# An antibody Fv against Kcr_1432, mutation by mutation

A phenylalanine on a helix of the UPF0147 protein Kcr_1432, from the TACK group, sits at the centre of this site, surrounded by both chains of an antibody Fv. All structures and outcomes here come from computation, not from experiment.

Target: MVTKKSEKIKEYEALLSEAIQRLDRISQDRSVPRNIRRATTEAIEVLRDERNSYGVRSNKAISILNDIVNDINMPFPTRSEILLIVGLLEKIKD

Starting design: VH: EVQLVQSGAEVKKPGESLKISCKGSGYSYTNDFYGWVRQMPGKGLEWMGIIAVKNGTSRYSPSFQGQVTISADKSITTAYLQWSSLKASDTAMYYCARIPKMLLFAYDYWGQGTLVTVSS VL: DIVMTQTPLSSPVTLGQPASISCRSSQSLVDFFGMYYLSWLQQRPGQPPRLLIYKVSERYSGVPDRFSGSGAGTDFTLKISRVEAEDVGVYYCMQLFFYPLTFGGGTKVEIK

Co-folded model of the target and the binder:
Amino acid sequence: MVTKKSEKIKEYEALLSEAIQRLDRISQDRSVPRNIRRATTEAIEVLRDERNSYGVRSNKAISILNDIVNDINMPFPTRSEILLIVGLLEKIKD
Amino acid sequence: EVQLVQSGAEVKKPGESLKISCKGSGYSYTNDFYGWVRQMPGKGLEWMGIIAVKNGTSRYSPSFQGQVTISADKSITTAYLQWSSLKASDTAMYYCARIPKMLLFAYDYWGQGTLVTVSS
Amino acid sequence: DIVMTQTPLSSPVTLGQPASISCRSSQSLVDFFGMYYLSWLQQRPGQPPRLLIYKVSERYSGVPDRFSGSGAGTDFTLKISRVEAEDVGVYYCMQLFFYPLTFGGGTKVEIK
């Protein structure tokens, strides 16, 4: 039981790390509108907030990303990446 | 089967207003993007703009900004292209096309076109 | 704006012979995942455009395998291995990488 819980935590940390890496890339992409870059930075901040459970961090980040995913000004490559990141975070079930 | 059905051909005079439509059918979701494309007689394709039907927000090509209005009615999955005052140079074929949310790489379905003729 | 330049403007071909259409973009169309936002459209006389190829080389459903796409960076090619009478029309490349979305000028394929 402890070993199973430890493996789940390792899985969640890997998902968070990949999501943060991808969000950081978008946040530094100067071709992406400022409001979208700001939202990705905010999503990183909530994902790193260790005061919250993995599920709470994930849900907060998903909420931020869903608020921008329908922004008509988001370039199509960026939109595809945001949707992939949301998919990664949805695997986190606390 | 997915279909984009456009409103019928229009014959207009300069200065008149016009609103043409593009209705999506054969699918249960309105998350797709819809674009408008102009083709002047004997010429190529020109992207005019795009709309997210779900939230009604649109983006225009700089060449068409302020000259047309793109709008939508999500309750009937319909996009619109509108002129407040037509010019003879607006004579063209107008196509609608969609970019599916699940495949953000191409316009995969095209309407049959709406011929707009503006002559004095 | 991303400028899409097509050559040739016109491509008269003999039935059964290959055709090759070039498209060049003014900047790269590839994202961080290595995905390209380049598609090819066919417009037969009197018909709306239809999708042939997306992501440079992916044939859309129902498109014959005599159509193939290739390319990388800023240089892309559409090939028809054996031209048939029904392939007469104008072919356009299009990019969806960045706004405004843009088309190439078109290449007319006709039988000589």

H: and L: mark the binder's heavy and light chains, each numbered sequentially, and unprefixed residues belong to the target. The central phenylalanine is Phe76. Each step mutates the best design so far, called the reference.

## H:T57Y and L:L96I

Q: What follows from changing CDR-H2 and CDR-L3 together?

A: The pair comes out behind in the prediction. H:Tyr57 rests on Ile72 as threonine does. L:Ile96 meets Phe76 more fully than leucine, but L:Tyr37 loses that ring, which may offset the gain.

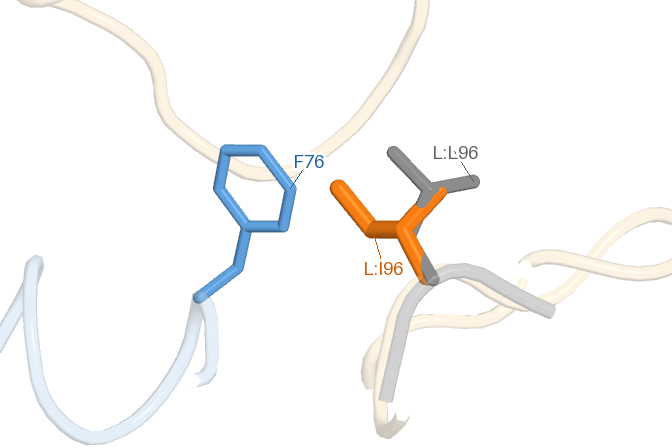
L:L96I beside Phe76, with the old side chain gray, the new one orange and the target blue. Each close-up shows one of several predicted models, with close polar atoms joined by dashes; a bond that most other predictions lack is treated as absent in the text.

## H:F33Q and L:L96V

Q: How does glutamine in CDR-H1 fare alongside valine in CDR-L3?

A: They are predicted to be very damaging. In the reference, H:Phe33 lies against Ile72, Phe76 and Arg79, while L:Leu96 only grazes the target. The variant cannot be placed reliably, so blaming the lost ring is an inference.

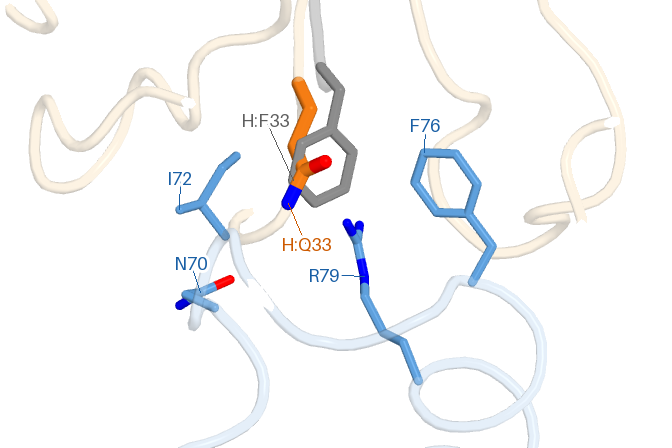
H:F33Q with Asn70, Ile72, Phe76 and Arg79.

## H:F33L and H:K101W

Q: What if leucine replaces that ring and CDR-H3 gains a tryptophan?

A: This is predicted to diminish binding. H:Leu33 keeps Ile72 and Phe76 but loses Arg79. H:Trp101 settles on Val69 and Asn70, whereas lysine brushes Arg79 and Leu83. Leucine may lack the broad face that suits an arginine neighbour.

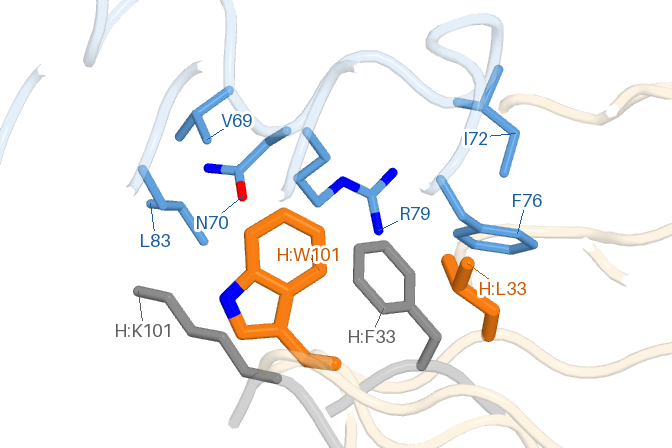
H:F33L and H:K101W among Val69, Asn70, Ile72, Phe76, Arg79 and Leu83.

## H:N55S and L:F98V

Q: What do two smaller side chains do?

A: The variant falls behind in the prediction. The hydrogen bond from H:Asn55 to the Asn70 backbone disappears, as does the packing of L:Phe98 against Pro75. Both replacements seem too short to reach.

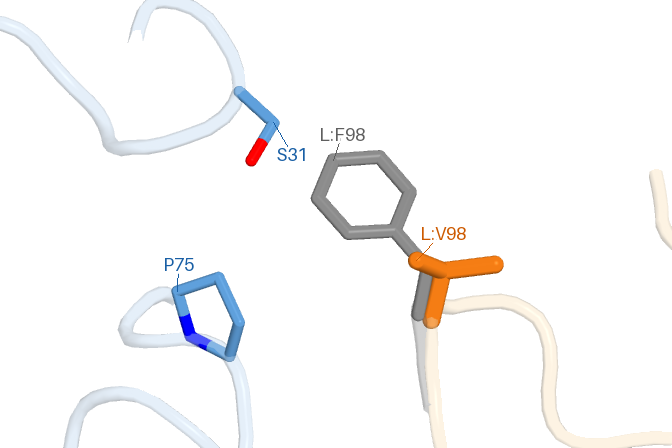
L:F98V with Ser31 and Pro75.

## H:F33Y and H:A52F

Q: How does the heavy chain take an added hydroxyl and an added ring?

A: The pair is predicted to be tolerated, and the reference stays. H:Tyr33 keeps Ile72 and Arg79 and hydrogen-bonds to the latter, but loses Phe76. H:Phe52 leans on Asn70, whereas alanine skims Ile72. Gains and losses plausibly cancel.

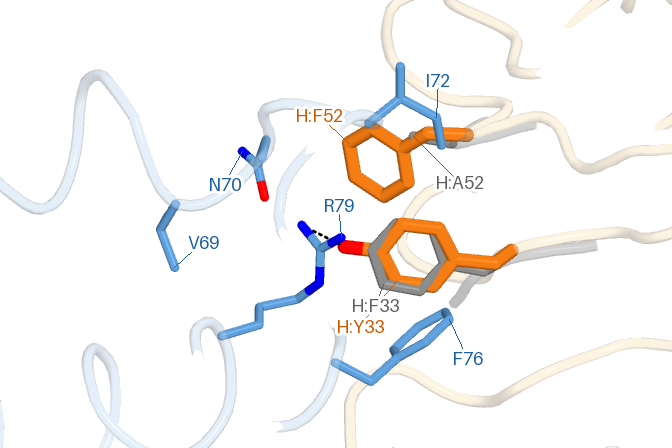
H:F33Y and H:A52F among Val69, Asn70, Ile72, Phe76 and Arg79.

## H:F33L and L:D31I

Q: What happens when H:Leu33 is paired with isoleucine in CDR-L1?

A: Predicted binding diminishes sharply, and no dependable pose emerges. The mutations remove both the H:Phe33 ring and L:Asp31, which sits against Pro77. The loss exceeds that of the earlier leucine variant, so the accompanying mutation seems to matter.

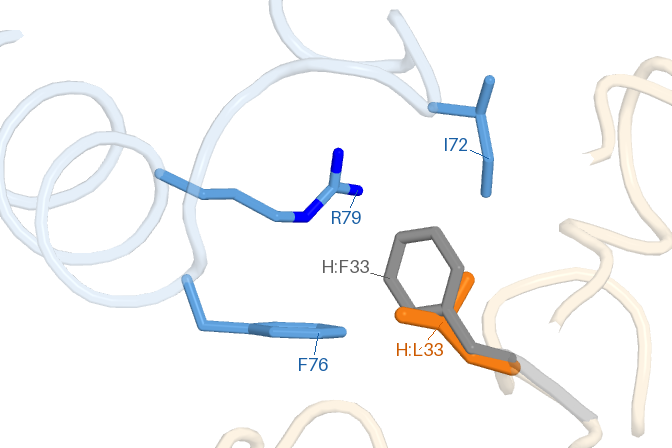
H:F33L laid onto the reference pose, with Ile72, Phe76 and Arg79.

## H:S58T and L:F98Q

Q: What comes of threonine in CDR-H2 and glutamine in CDR-L3?

A: They are predicted to be damaging. H:Thr58, like serine, hardly reaches Ile72, while L:Gln98 gives up Pro75. Neither valine nor glutamine holds that contact, suggesting that the proline prefers an aromatic face.

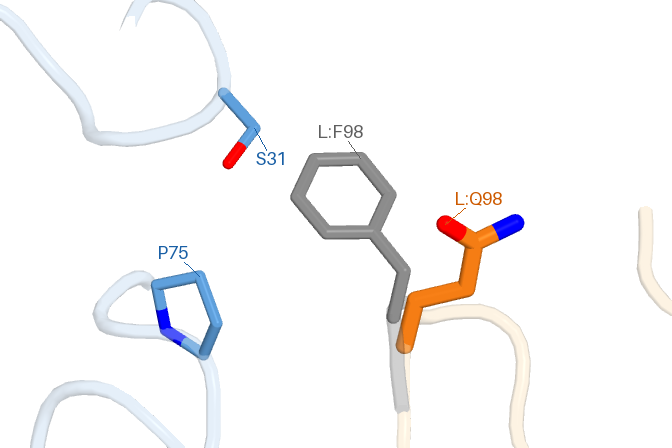
L:F98Q with Ser31 and Pro75.

## H:F33I and L:Y37N

Q: What if each chain trades a ring for something smaller?

A: The design comes out far behind in the prediction, with no trustworthy placement. In the reference, L:Tyr37 covers Phe76 and Pro77 and hydrogen-bonds to Ser80. Removing it along with H:Phe33 probably strips too much packing from Phe76.

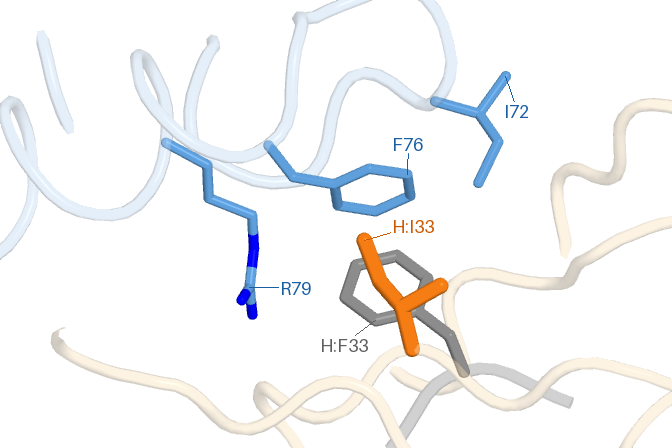
H:F33I with Ile72, Phe76 and Arg79.

## L:F32S and L:Y37W

Q: How does CDR-L1 fare with one ring removed and another enlarged?

A: The pair is predicted to boost binding, and both mutations enter the reference. L:Trp37 keeps Phe76 and Pro77 and replaces the Ser80 hydrogen bond with packing. L:Ser32 largely releases Arg25, which L:Phe33 picks up. The broader indole may cover the helix better, though neither mutation is tested alone.

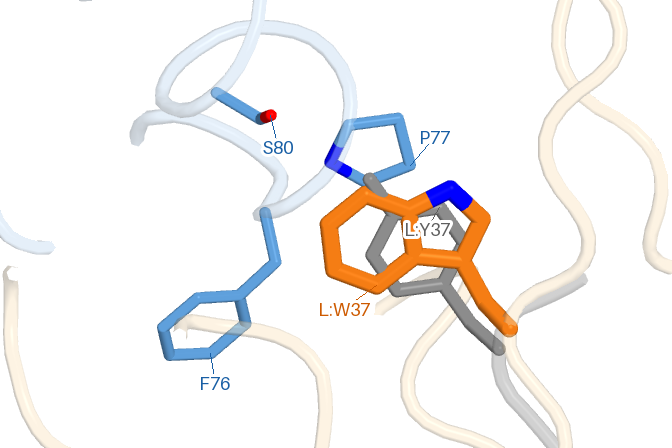
L:Y37W with Phe76, Pro77 and Ser80.

## H:S58T and L:F97D

Q: What does a charge in CDR-L3 do alongside H:Thr58?

A: The combination is predicted to be severely damaging, and its pose is uncertain. H:Ser58 is marginal in the reference, but L:Phe97 rests on Pro77. A carboxylate is probably a poor partner for that nonpolar ring.

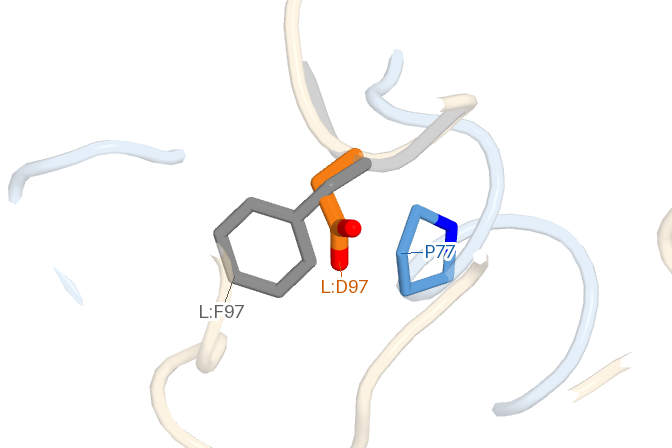
L:F97D beside Pro77.

## H:K54S and L:F33E

Q: What if the binder drops a lysine and gains a glutamate?

A: The prediction comes out about level, so the reference stands. L:Glu33 turns the phenylalanine's packing on Arg22 and Arg25 into salt bridges, but lies against Glu81, whose like charge may cancel the benefit. H:Ser54, like lysine, only brushes Asn70.

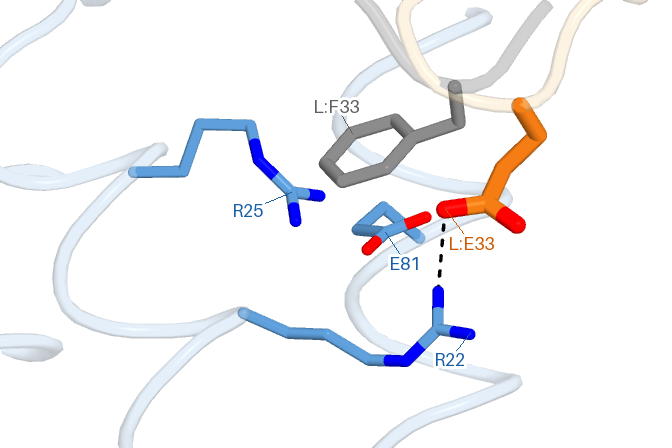
L:F33E with Arg22, Arg25 and Glu81.

## H:A52N and L:F97D

Q: How does L:Asp97 fare with asparagine in CDR-H2?

A: This variant lands far behind in the prediction. H:Asn52 gains a hydrogen bond to the Asn70 backbone as H:Asn55 loses its own, and L:Asp97 scarcely meets Pro77. H:Phe105 gains Phe76, Arg79 and Ser80, while H:Phe33 leaves Phe76 and H:Lys101 leaves Leu83. The reshuffling apparently cannot replace the proline packing.

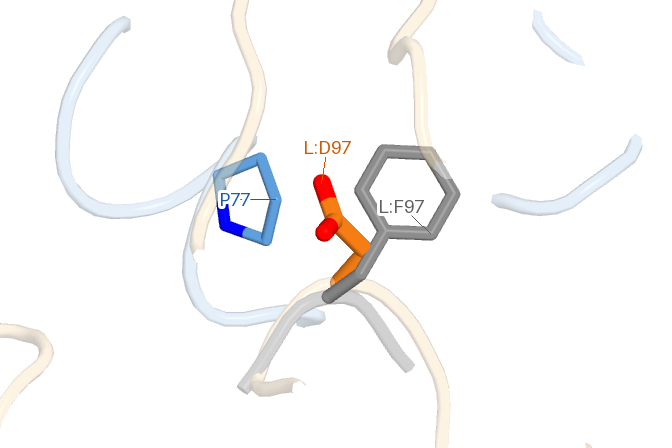
L:F97D next to Pro77.

## H:K101I and L:V56A

Q: What follows from isoleucine in CDR-H3 and alanine in CDR-L2?

A: The pair is predicted to be advantageous, and both mutations join the reference. H:Ile101 touches Leu83 less than lysine does, and neither L:Val56 nor L:Ala56 has a steady target contact. L:Asp31 also loses Pro77, and L:Phe33 loses Arg25. The contacts do not explain this gain.

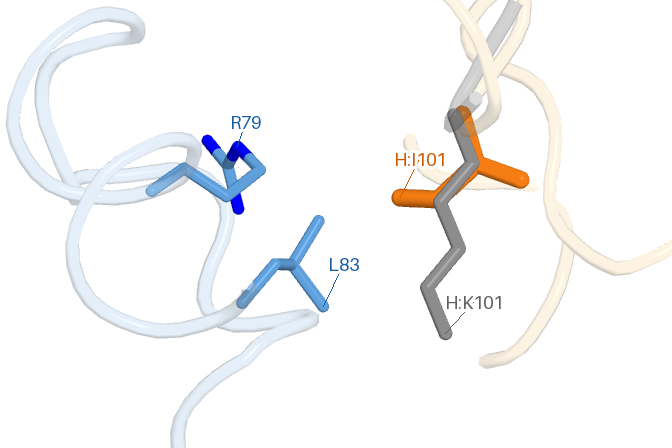
H:K101I with Arg79 and Leu83.

## L:F33S and L:F97D

Q: What if two light-chain phenylalanines turn polar?

A: Binding is predicted to diminish. L:Ser33 hydrogen-bonds to Arg22 and Glu81, replacing packing on both and on Leu84. L:Asp97 mostly lets go of Pro77, although L:Asp31 regains it. These compensations may explain why the loss is milder than in the other L:Asp97 variants.

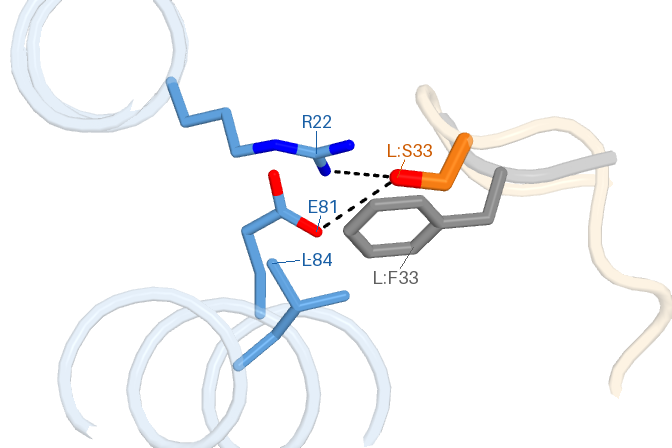
L:F33S with Arg22, Glu81 and Leu84.

## H:Y34I and L:S57T

Q: What do branched side chains in CDR-H1 and CDR-L2 bring?

A: They are predicted to be tolerated, leaving the reference unchanged. Neither position engages the target steadily before or after, which fits a neutral result.

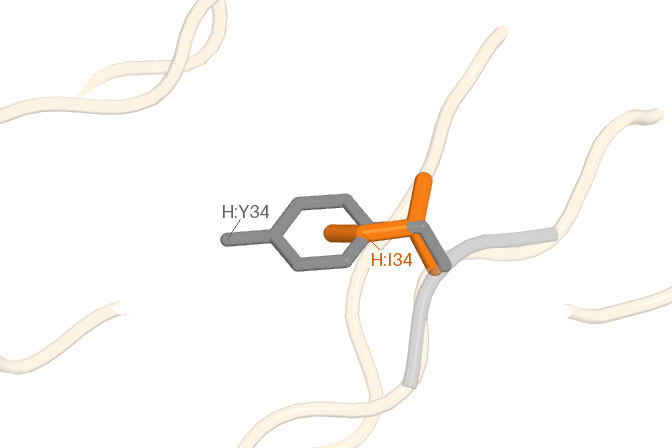
H:Y34I, with no target residue near enough to draw.

## H:D32Y and H:L104V

Q: What happens when a CDR-H1 side chain grows and one in CDR-H3 shrinks?

A: The prediction puts this design behind. H:Tyr32, like aspartate, has no lasting target contact. H:Val104 loses the leucine's hold on Phe76, Arg79 and Ser80, probably for lack of reach. H:Ile50 and H:Thr57 also shed contacts, while H:Ala52 gains Ile72 and H:Met102 gains Leu83.

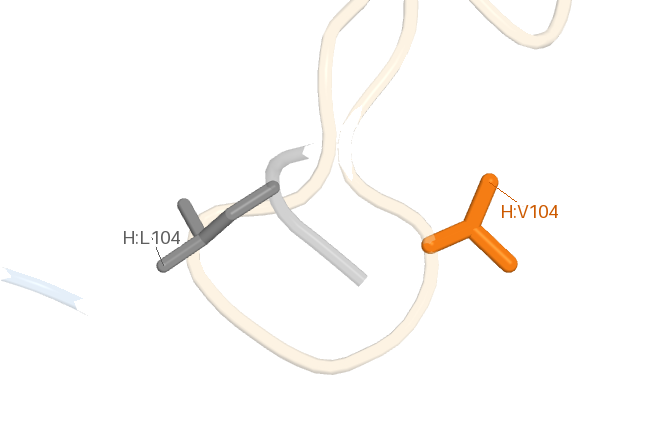
H:L104V, with the old binder laid onto the new pose and no target residue near enough to draw.

## H:I101F and L:W37M

Q: What if CDR-H3 gains a ring while CDR-L1 gives one up?

A: The exchange is predicted to diminish binding greatly. H:Phe101 reaches Val69, Arg79 and Leu83, well beyond isoleucine, but L:Met37 keeps only Pro77, losing Phe76 and Ser80. L:Phe98 also slips off Pro75, and L:Tyr99 off Asn73. Added packing elsewhere seems a poor substitute for covering Phe76.

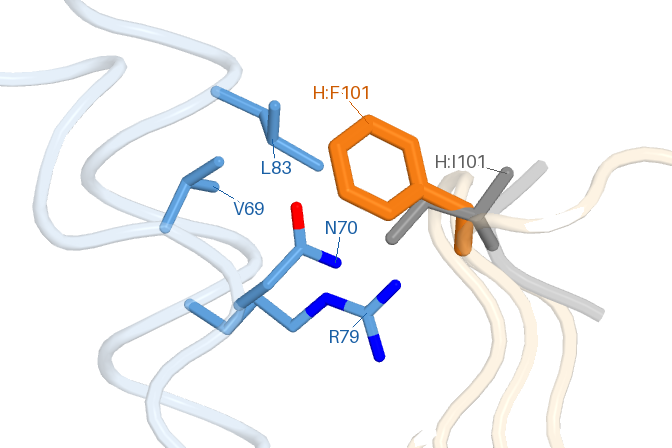
H:I101F with Val69, Asn70, Arg79 and Leu83.

## H:S58T and H:L104V

Q: How does H:Val104 fare with H:Thr58?

A: The pair comes out behind in the prediction. H:Thr58 stays at the fringe of Ile72. H:Val104 retains Ser80 but loses Phe76 and Arg79, and H:Ile50 again leaves Phe76. Both valine variants thus suggest that leucine's length matters.

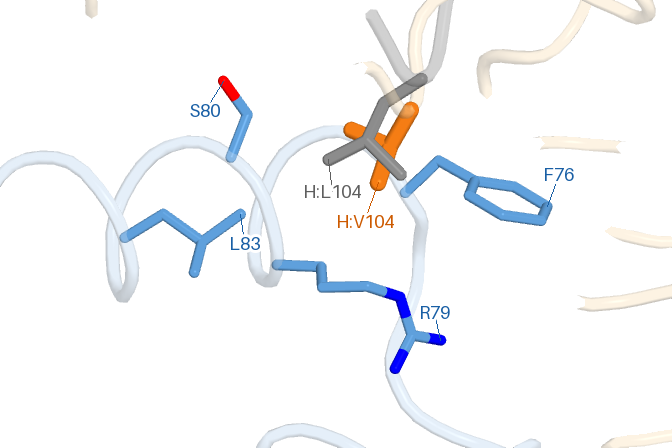
H:L104V with Phe76, Arg79, Ser80 and Leu83.

## What this target wants

The best design carries L:F32S, L:Y37W, H:K101I and L:V56A. It comes out far ahead of the start in the prediction, with an interface modelled at moderate confidence.

Final design: VH: EVQLVQSGAEVKKPGESLKISCKGSGYSYTNDFYGWVRQMPGKGLEWMGIIAVKNGTSRYSPSFQGQVTISADKSITTAYLQWSSLKASDTAMYYCARIPIMLLFAYDYWGQGTLVTVSS VL: DIVMTQTPLSSPVTLGQPASISCRSSQSLVDSFGMYWLSWLQQRPGQPPRLLIYKASERYSGVPDRFSGSGAGTDFTLKISRVEAEDVGVYYCMQLFFYPLTFGGGTKVEIK

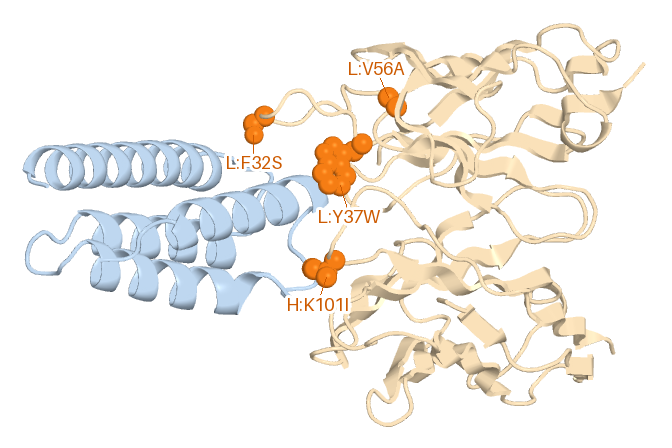
The final complex, with the target pale blue, the binder pale orange and the mutated side chains as orange spheres.

The predictions favor a hydrophobic enclosure for Phe76, built from H:Phe33, H:Ile50, H:Ile99, H:Leu104, L:Trp37, L:Tyr99 and L:Leu101. Next to it, they favor aromatic faces on the prolines: L:Phe97 on Pro77 and L:Phe98 on Pro75. Hydrogen bonds line the edge, from H:Asn55 and L:Tyr99 to the Asn70 and Ile72 backbones, from H:Arg59 to Asn73, and from L:Ser32 to Glu81.

Because the mutations come in pairs, preferences at single positions remain inferences. The predictions favor phenylalanine or tyrosine at H:33, a large ring at L:37 and leucine's reach at H:104, while L:33 appears to accept glutamate beside the target's arginines. They disfavor shortening the side chains around Phe76, removing the ring at L:98, and placing aspartate against Pro77 at L:97.